Target, the N-terminal domain of a bacterial MaoC-like dehydratase domain-containing protein: MYLDKFKIKDQLCEFDIELNEEYIFDYYNSCGINFHDYQYVFPTELATLSLKYFLEKFPIPNGSIHTSQEIEITTPIKIGSKLTCRAFLDSIKEIRGRGIVIVNIKYTKSKKILGHANATLLVPLS

Starting design, a 66-residue minibinder: MSLLDLVHKAFLESSSSSPKEAAKYIKEAYPEYFRKGGIKPAKVEVELDGPTEPGPYRLRIRAIFD

The predicted pose of the binder on its target:
Amino acid sequence: MYLDKFKIKDQLCEFDIELNEEYIFDYYNSCGINFHDYQYVFPTELATLSLKYFLEKFPIPNGSIHTSQEIEITTPIKIGSKLTCRAFLDSIKEIRGRGIVIVNIKYTKSKKILGHANATLLVPLS
Amino acid sequence: MSLLDLVHKAFLESSSSSPKEAAKYIKEAYPEYFRKGGIKPAKVEVELDGPTEPGPYRLRIRAIFD
């Protein structure tokens, strides 16, 4: 099963992301939305980028579905920020012939915690 | 279109209204998203707090199965 070689609370990976204007503009375009002049990054943009980088390191199996997303930002994040993302295995369970995996990603800038996100992935067992 | 793209579009298109309106849009779009994935949740819960500049906010979207 996906990520089953790790233990609960293991750090899976660490990576940096840059929330530059070019990336934010491309993200709005991919959603079919006109760019707005925001000072701060939307939590969905942050979750999308960090999950993309995570899945490049740990490709999700075919037939997997992203079923739930939680994110909480406690400190506003300016466009142009460079963040460190640390991904952790929050939960891995088998229920009704499918795997349920929760990946937690914590966001920091200059050692200050800015927020976190949980992605729930429904994955095939084999 | 990913789950997060749906949420982001709904949030931006209704951000001047209320989180309740964004949640309604997301709930109306989710049957197609999950149908393409071959699953049918019993319920989809959506909680959105934001954006409020500058301030913390929270997003929670959960597919619930029986």
């Amino acid at each position: 099963m996906y990520l089953d070689k790790f233990k609960i609370k293991d750090q899976l990976c660490e990576f940096d992301i840059e929330l530059n204007e070019e990336y934010i503009f491309d993200y709005y375009n991919s959603c079919g939305i006109n760019f707005h002049d925001y000072q701060y990054v939307f939590p969905t943009e942050l979750a999308t980028l960090s999950l993309k980088y995570f899945l490049e390191k740990f490709p999700i199996p075919n037939g997997s579905i992203h079923t739930s997303q939680e994110i909480e930002i406690t400190t506003p994040i300016k466009i142009g920020s460079k963040l460190t993302c640390r991904a952790f295995l929050d939960s891995i369970k088998e229920i009704r012939g499918r795997g349920i995996v929760i990946v937690n990603i914590k966001y920091t800038k200059s050692k200050k915690i800015l927020g976190h996100a949980n992605a729930t992935l429904l994955v095939p067992l084999s | 279109m990913s789950l997060l793209d749906l949420v982001h579009k709904a949030f931006l298109e209704s951000s001047s209204s209320s989180p309740k309106e964004a949640a309604k849009y997301i709930k109306e779009a989710y049957p197609e998203y999950f149908r393409k994935g071959g699953i049918k949740p019993a319920k989809v819960e959506v909680e959105l707090d934001g954006p409020t500049e500058p301030g913390p906010y929270r997003l929670r979207i959960r597919a619930i199965f029986d």

The site has two parts. The binder's first helix lies against a largely nonpolar target surface that includes Tyr27, Ile33, Phe42, Thr44 and Ala47, while its second strand pairs with the target strand running from Thr67 to Ile73. All structures and binding outcomes here are computed, and none is measured.

The first variant is Ala63→Tyr, on the pairing strand, where alanine packs against target Thr67 and hydrogen-bonds through its backbone to Thr67 and Ser68. Predicted affinity falls far below that of the starting design, which is kept. No reliable pose emerges; the ring probably lacks room where the strands meet.

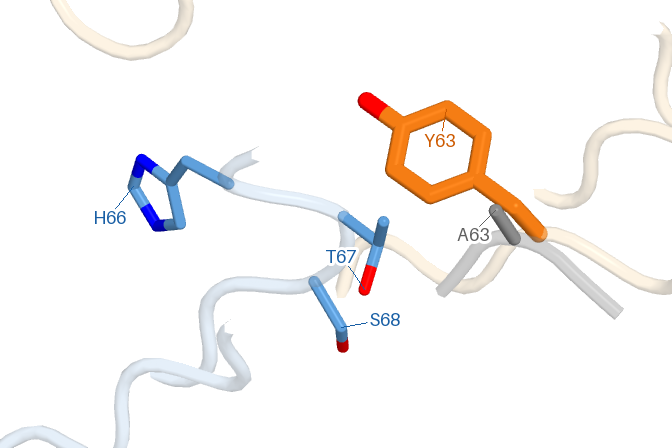
Ala63→Tyr beside target His66, Thr67 and Ser68, with the old side chain gray, the new one orange and target residues blue. Throughout, dashed lines are the polar contacts of just the one model drawn; the text counts only contacts that most of the models share.

Glu53→His changes a loop residue that only grazes target Tyr40. Modelled engagement improves, and this becomes the working design. Histidine packs against target Tyr38, Tyr40 and Phe42, an aromatic cluster that plausibly suits a ring better than a carboxylate.

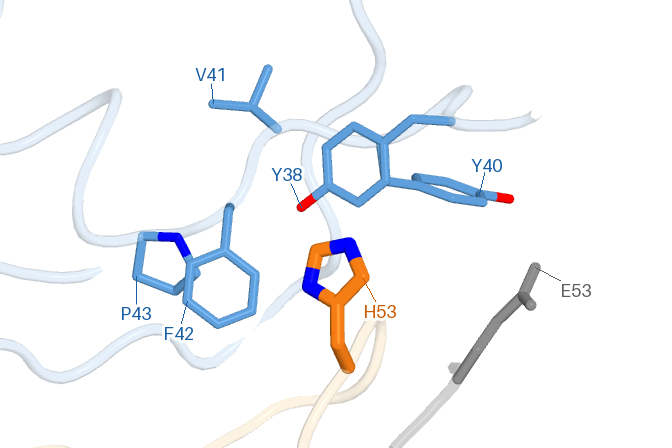
Glu53→His near target Tyr38, Tyr40 and Phe42, with the earlier binder overlaid on the new pose.

Arg60→His/Asp66→Glu alters a strand residue salt-bridged to target Glu70 and the C-terminal residue, whose backbone bonds to target Arg96. Binding drops sharply in the model, and the pair is discarded. With no dependable pose, the cause is uncertain, though a shorter, mostly neutral histidine would struggle to keep the salt bridge.

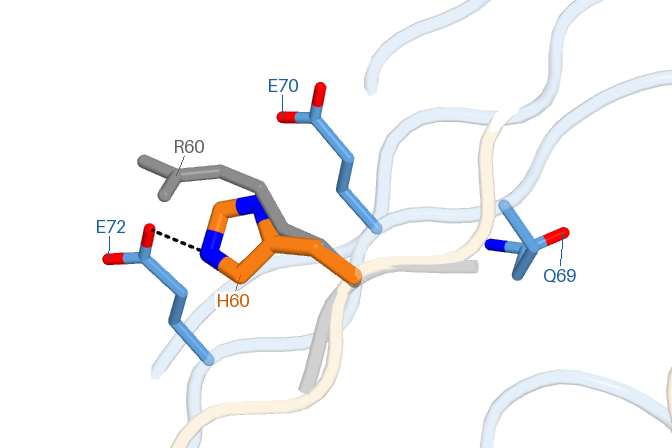
Arg60→His beside target Gln69, Glu70 and Glu72.

In Leu3→Ile/Tyr33→Trp, the first-helix leucine packs against target His66 and Ser68, and the second-helix tyrosine touches target Ile65 and bonds to the His66 backbone. The pair is predicted to be strongly affinity-reducing and is dropped. The model cannot place this binder confidently. Either the missing hydroxyl or isoleucine's different branching could be responsible.

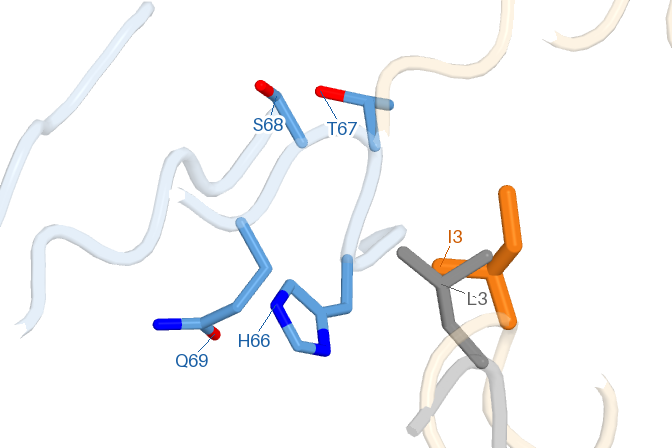
Leu3→Ile near target His66, Ser68 and Gln69.

Leu12→Val/Thr52→Val replaces a first-helix residue resting on target Tyr28, Ile33 and Phe42, and a loop residue without steady contact. The result is a better predicted binder, and both substitutions are carried forward. Val12 keeps the same partners, Val52 stays off the target, and binder Tyr57 gains packing with target Ile73. These contacts do little to explain the gain.

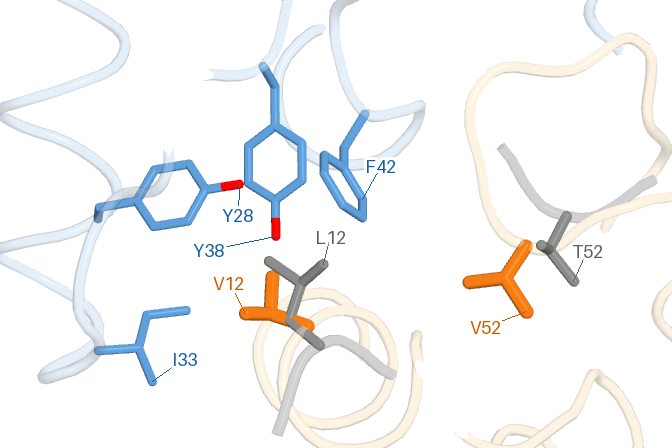
Leu12→Val/Thr52→Val with target Tyr28, Ile33, Tyr38 and Phe42.

Leu3→Val/Ile61→Tyr revisits the leucine against target His66 and Ser68, and changes a strand residue backbone-paired with target Gln69. Modelling suggests a loss of affinity, so the working design stands. Tyr61 adds packing on Gln69 and a backbone bond to Ser68, but Val3 reaches only His66, and binder Tyr33 loses its bond to that residue. Either substitution may shift the fit there.

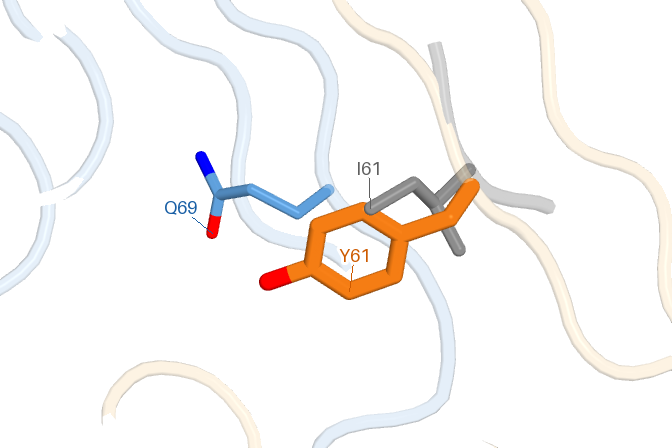
Ile61→Tyr beside target Gln69.

His8→Asn/Tyr57→Leu changes both halves of the interface. The helix histidine sits among target Tyr27, Tyr28, Phe42, Thr44 and Glu45, bonding to Thr44; the strand tyrosine packs against target Pro43 and Ile73. Predicted affinity improves, and both are adopted. Asn8 hydrogen-bonds to target Tyr27, Thr44, Thr48 and the Glu45 backbone, while Leu57 keeps Pro43 and its backbone pairing with Ile73. A compact amide seems suited to this hydroxyl-rich spot, although its contribution is not isolated.

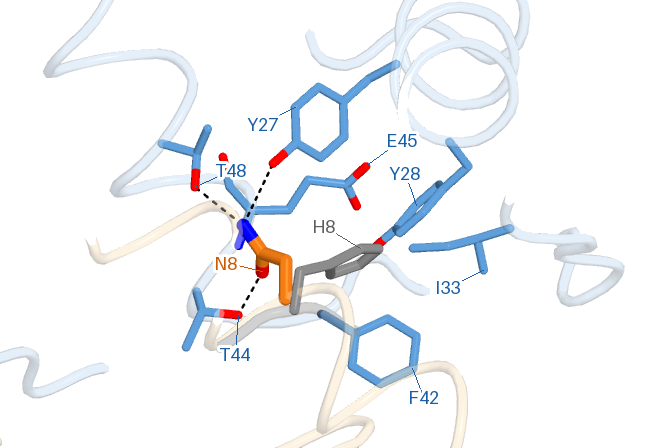
His8→Asn among target Tyr27, Thr44, Glu45 and Thr48.

Phe11→Tyr adds a hydroxyl to a first-helix ring lying on target Phe42 and Thr44. Computed engagement is reduced, and phenylalanine stays. Tyrosine also reaches target Pro43, but binder Leu3 and His53 lose hydrogen bonds to target His66 and Tyr40, respectively. The added polar tip may be hard to accommodate without nudging the binder.

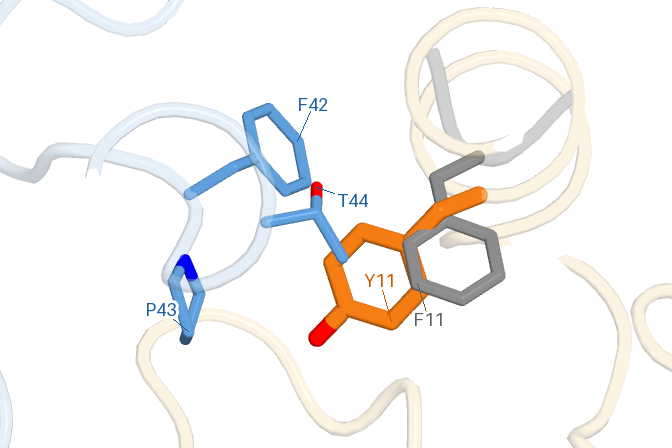
Phe11→Tyr against target Phe42, Pro43 and Thr44.

Asp5→Glu/Phe34→Leu alters a first-helix residue that brushes target Tyr27 and Thr48, and a second-helix residue packed against target Thr67. Binding rises in the model, making this the working design. Glu5 has no steady contact, and Leu34 keeps Thr67. Binder Val12 gains target Tyr27 and Cys31, while binder Ala63 loses its backbone pairing with Thr67. A small repositioning may be at work, but neither substitution can be credited alone.

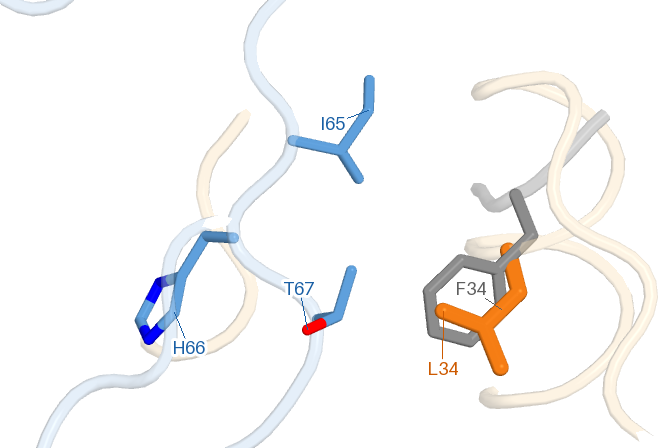
Phe34→Leu near target Ile65, His66 and Thr67.

Glu13→Arg/Glu28→Lys reverses a charge on each helix, at positions with no steady target contact. The pair is predicted to be affinity-neutral and is not kept. Arg13 just brushes target Ile33 and Lys28 stays clear, so these charges probably lie too far out to matter.

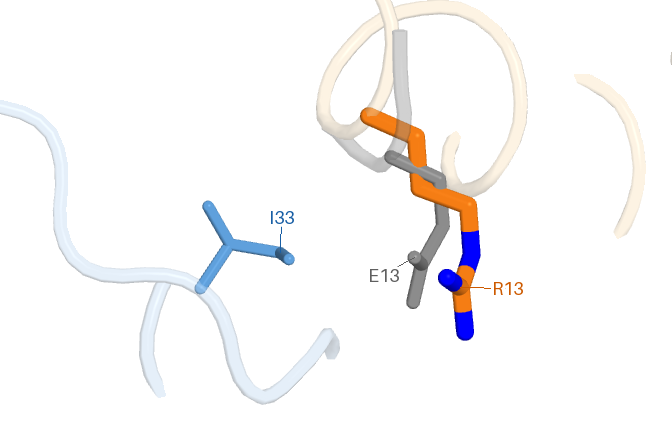
Glu13→Arg near target Ile33.

Leu4→Arg/Arg60→Met replaces a first-helix leucine nestled among target Ala47, Leu51, His66 and Gln69, along with the arginine paired with target Glu70. This gives a much poorer predicted binder, and it is set aside. No trustworthy pose results. Burying a charge and removing a salt bridge are both plausible causes.

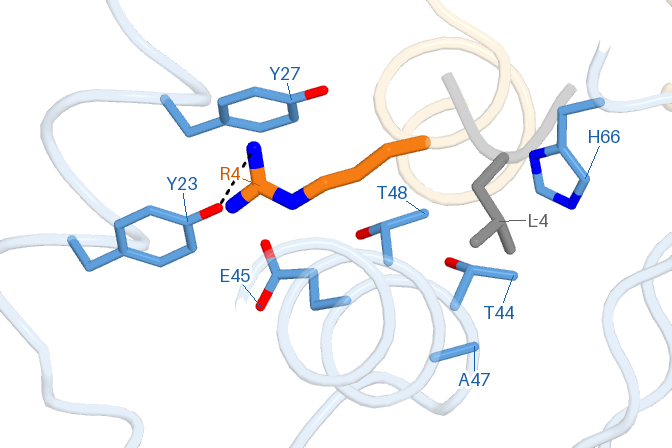
Leu4→Arg near target Tyr27, Ala47, Thr48 and His66.

In Pro54→Asp/Leu59→Asp, the loop proline packs against target Tyr40 and Pro76, and the strand leucine both packs and backbone-pairs with target Ile71. Modelling suggests a large loss of affinity, and neither is retained. The pose is unresolved, but each substitution puts a carboxylate at a nonpolar contact, where shedding water is likely costly.

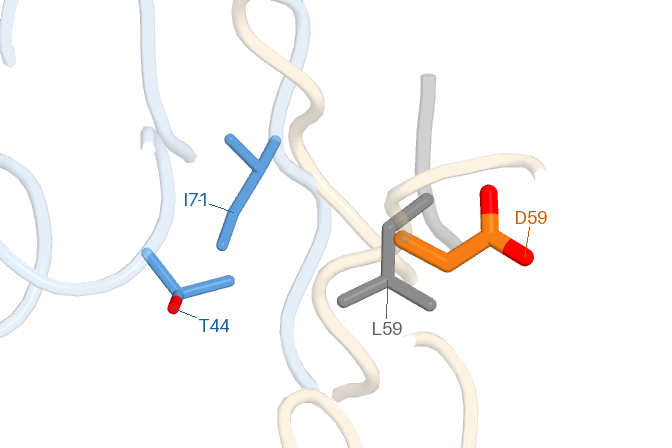
Leu59→Asp near target Thr44 and Ile71, with the variant overlaid on the earlier design's pose.

Ala22→Ile/Ile61→Val changes a second-helix residue without steady contact and the strand residue paired with target Gln69. Predicted affinity is about the same, so the working design remains. Ile22 stays off the target and Val61 preserves the pairing, presumably because backbone bonds do not need isoleucine's extra carbon.

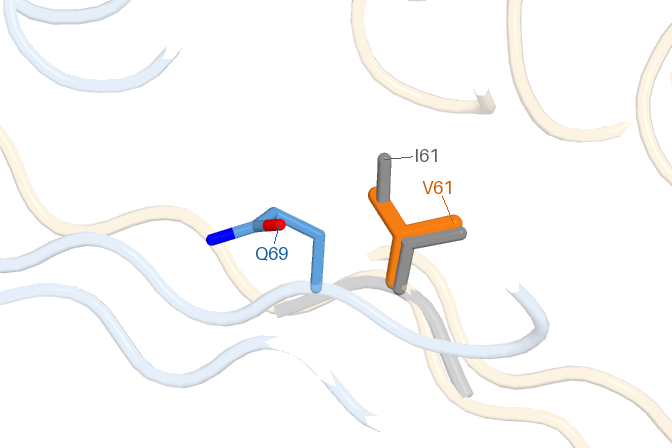
Ile61→Val beside target Gln69.

Leu4→Asp/Arg58→Phe again replaces the leucine among target Ala47, Leu51, His66 and Gln69, now with a strand arginine that grazes target Ile71 and Glu72. Modelled engagement is greatly reduced, and the pair is dropped. There is no credible pose to inspect. Both charged replacements of Leu4 accompany steep losses, suggesting a need for a nonpolar side chain, though neither is tested alone.

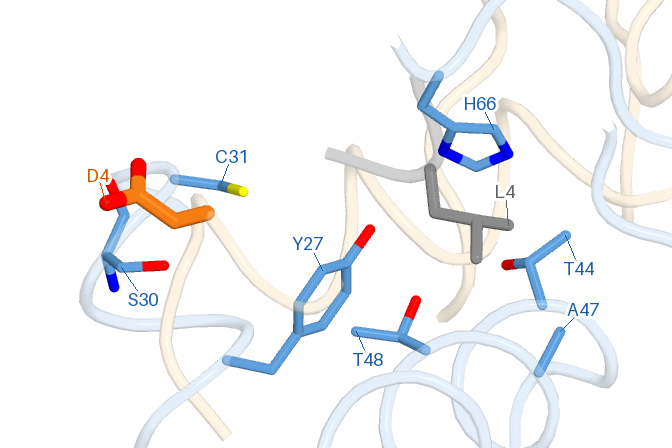
Leu4→Asp near target Tyr27, Ala47, Thr48 and His66, with the variant overlaid on the earlier design's pose.

Leu4→Ile/Phe11→Ile changes that same leucine and the ring on target Phe42 and Thr44. Binding holds roughly steady in the model, and the working design is unchanged. Ile4 keeps leucine's partners and adds target Thr48, while Ile11 keeps phenylalanine's. Nonpolar character seems to matter more here than exact shape.

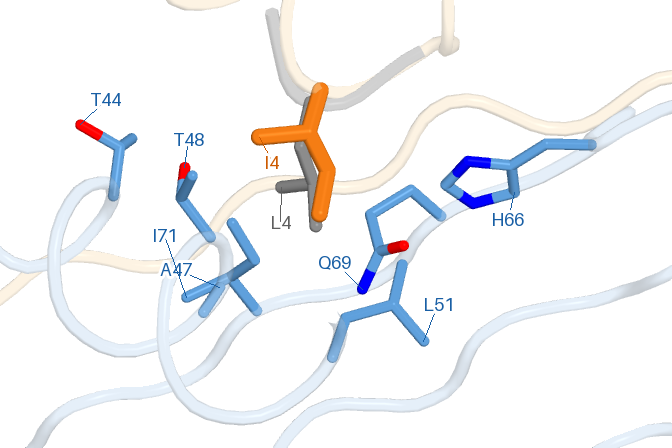
Leu4→Ile near target Ala47, Thr48, Leu51 and His66.

Ile61→Val alone tests the residue backbone-paired with target Gln69. It is predicted to be affinity-neutral and is not adopted. The pairing persists, supporting the idea that this position engages the target mainly through its backbone.

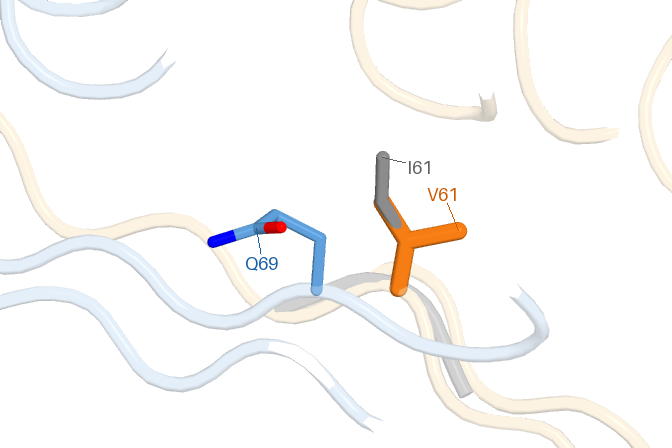
The single substitution Ile61→Val beside target Gln69.

The best design overall carries Asp5→Glu/His8→Asn/Leu12→Val/Phe34→Leu/Thr52→Val/Glu53→His/Tyr57→Leu. It has a confidently modelled interface and is predicted to bind far better than the starting design.

Final sequence: MSLLELVNKAFVESSSSSPKEAAKYIKEAYPEYLRKGGIKPAKVEVELDGPVHPGPLRLRIRAIFD

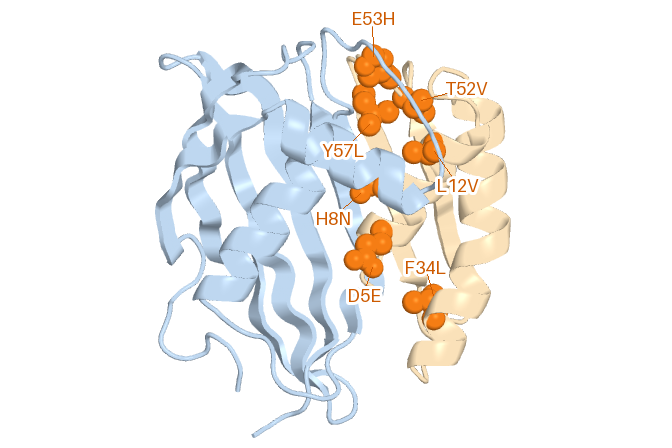
The final complex, with the target pale blue, the binder pale orange and side chains that differ from the start as orange spheres.

The predictions favor a binder whose first helix offers nonpolar side chains around one small polar residue. That means leucine or isoleucine at position 4 against target Ala47 and Leu51, phenylalanine or isoleucine at 11 against target Phe42, and valine at 12 near target Ile33, with Asn8 bonding to target Thr44 and Thr48. In the loop, they favor His53 against the target's aromatic cluster, the one gain traced to a single substitution.

Along the strand, they favor intact backbone pairing from target Gln69 to Ile73, with leucine at binder positions 57 and 59, isoleucine or valine at 61, and a small residue at 63. Binder Arg60, facing target Glu70, and Leu3 and Tyr33, beside target His66, look worth keeping, although they are only ever changed in pairs. The predictions argue against tyrosine at 11 or 63 and, less directly, against tyrosine at 61 and charges at 4, 54 or 59.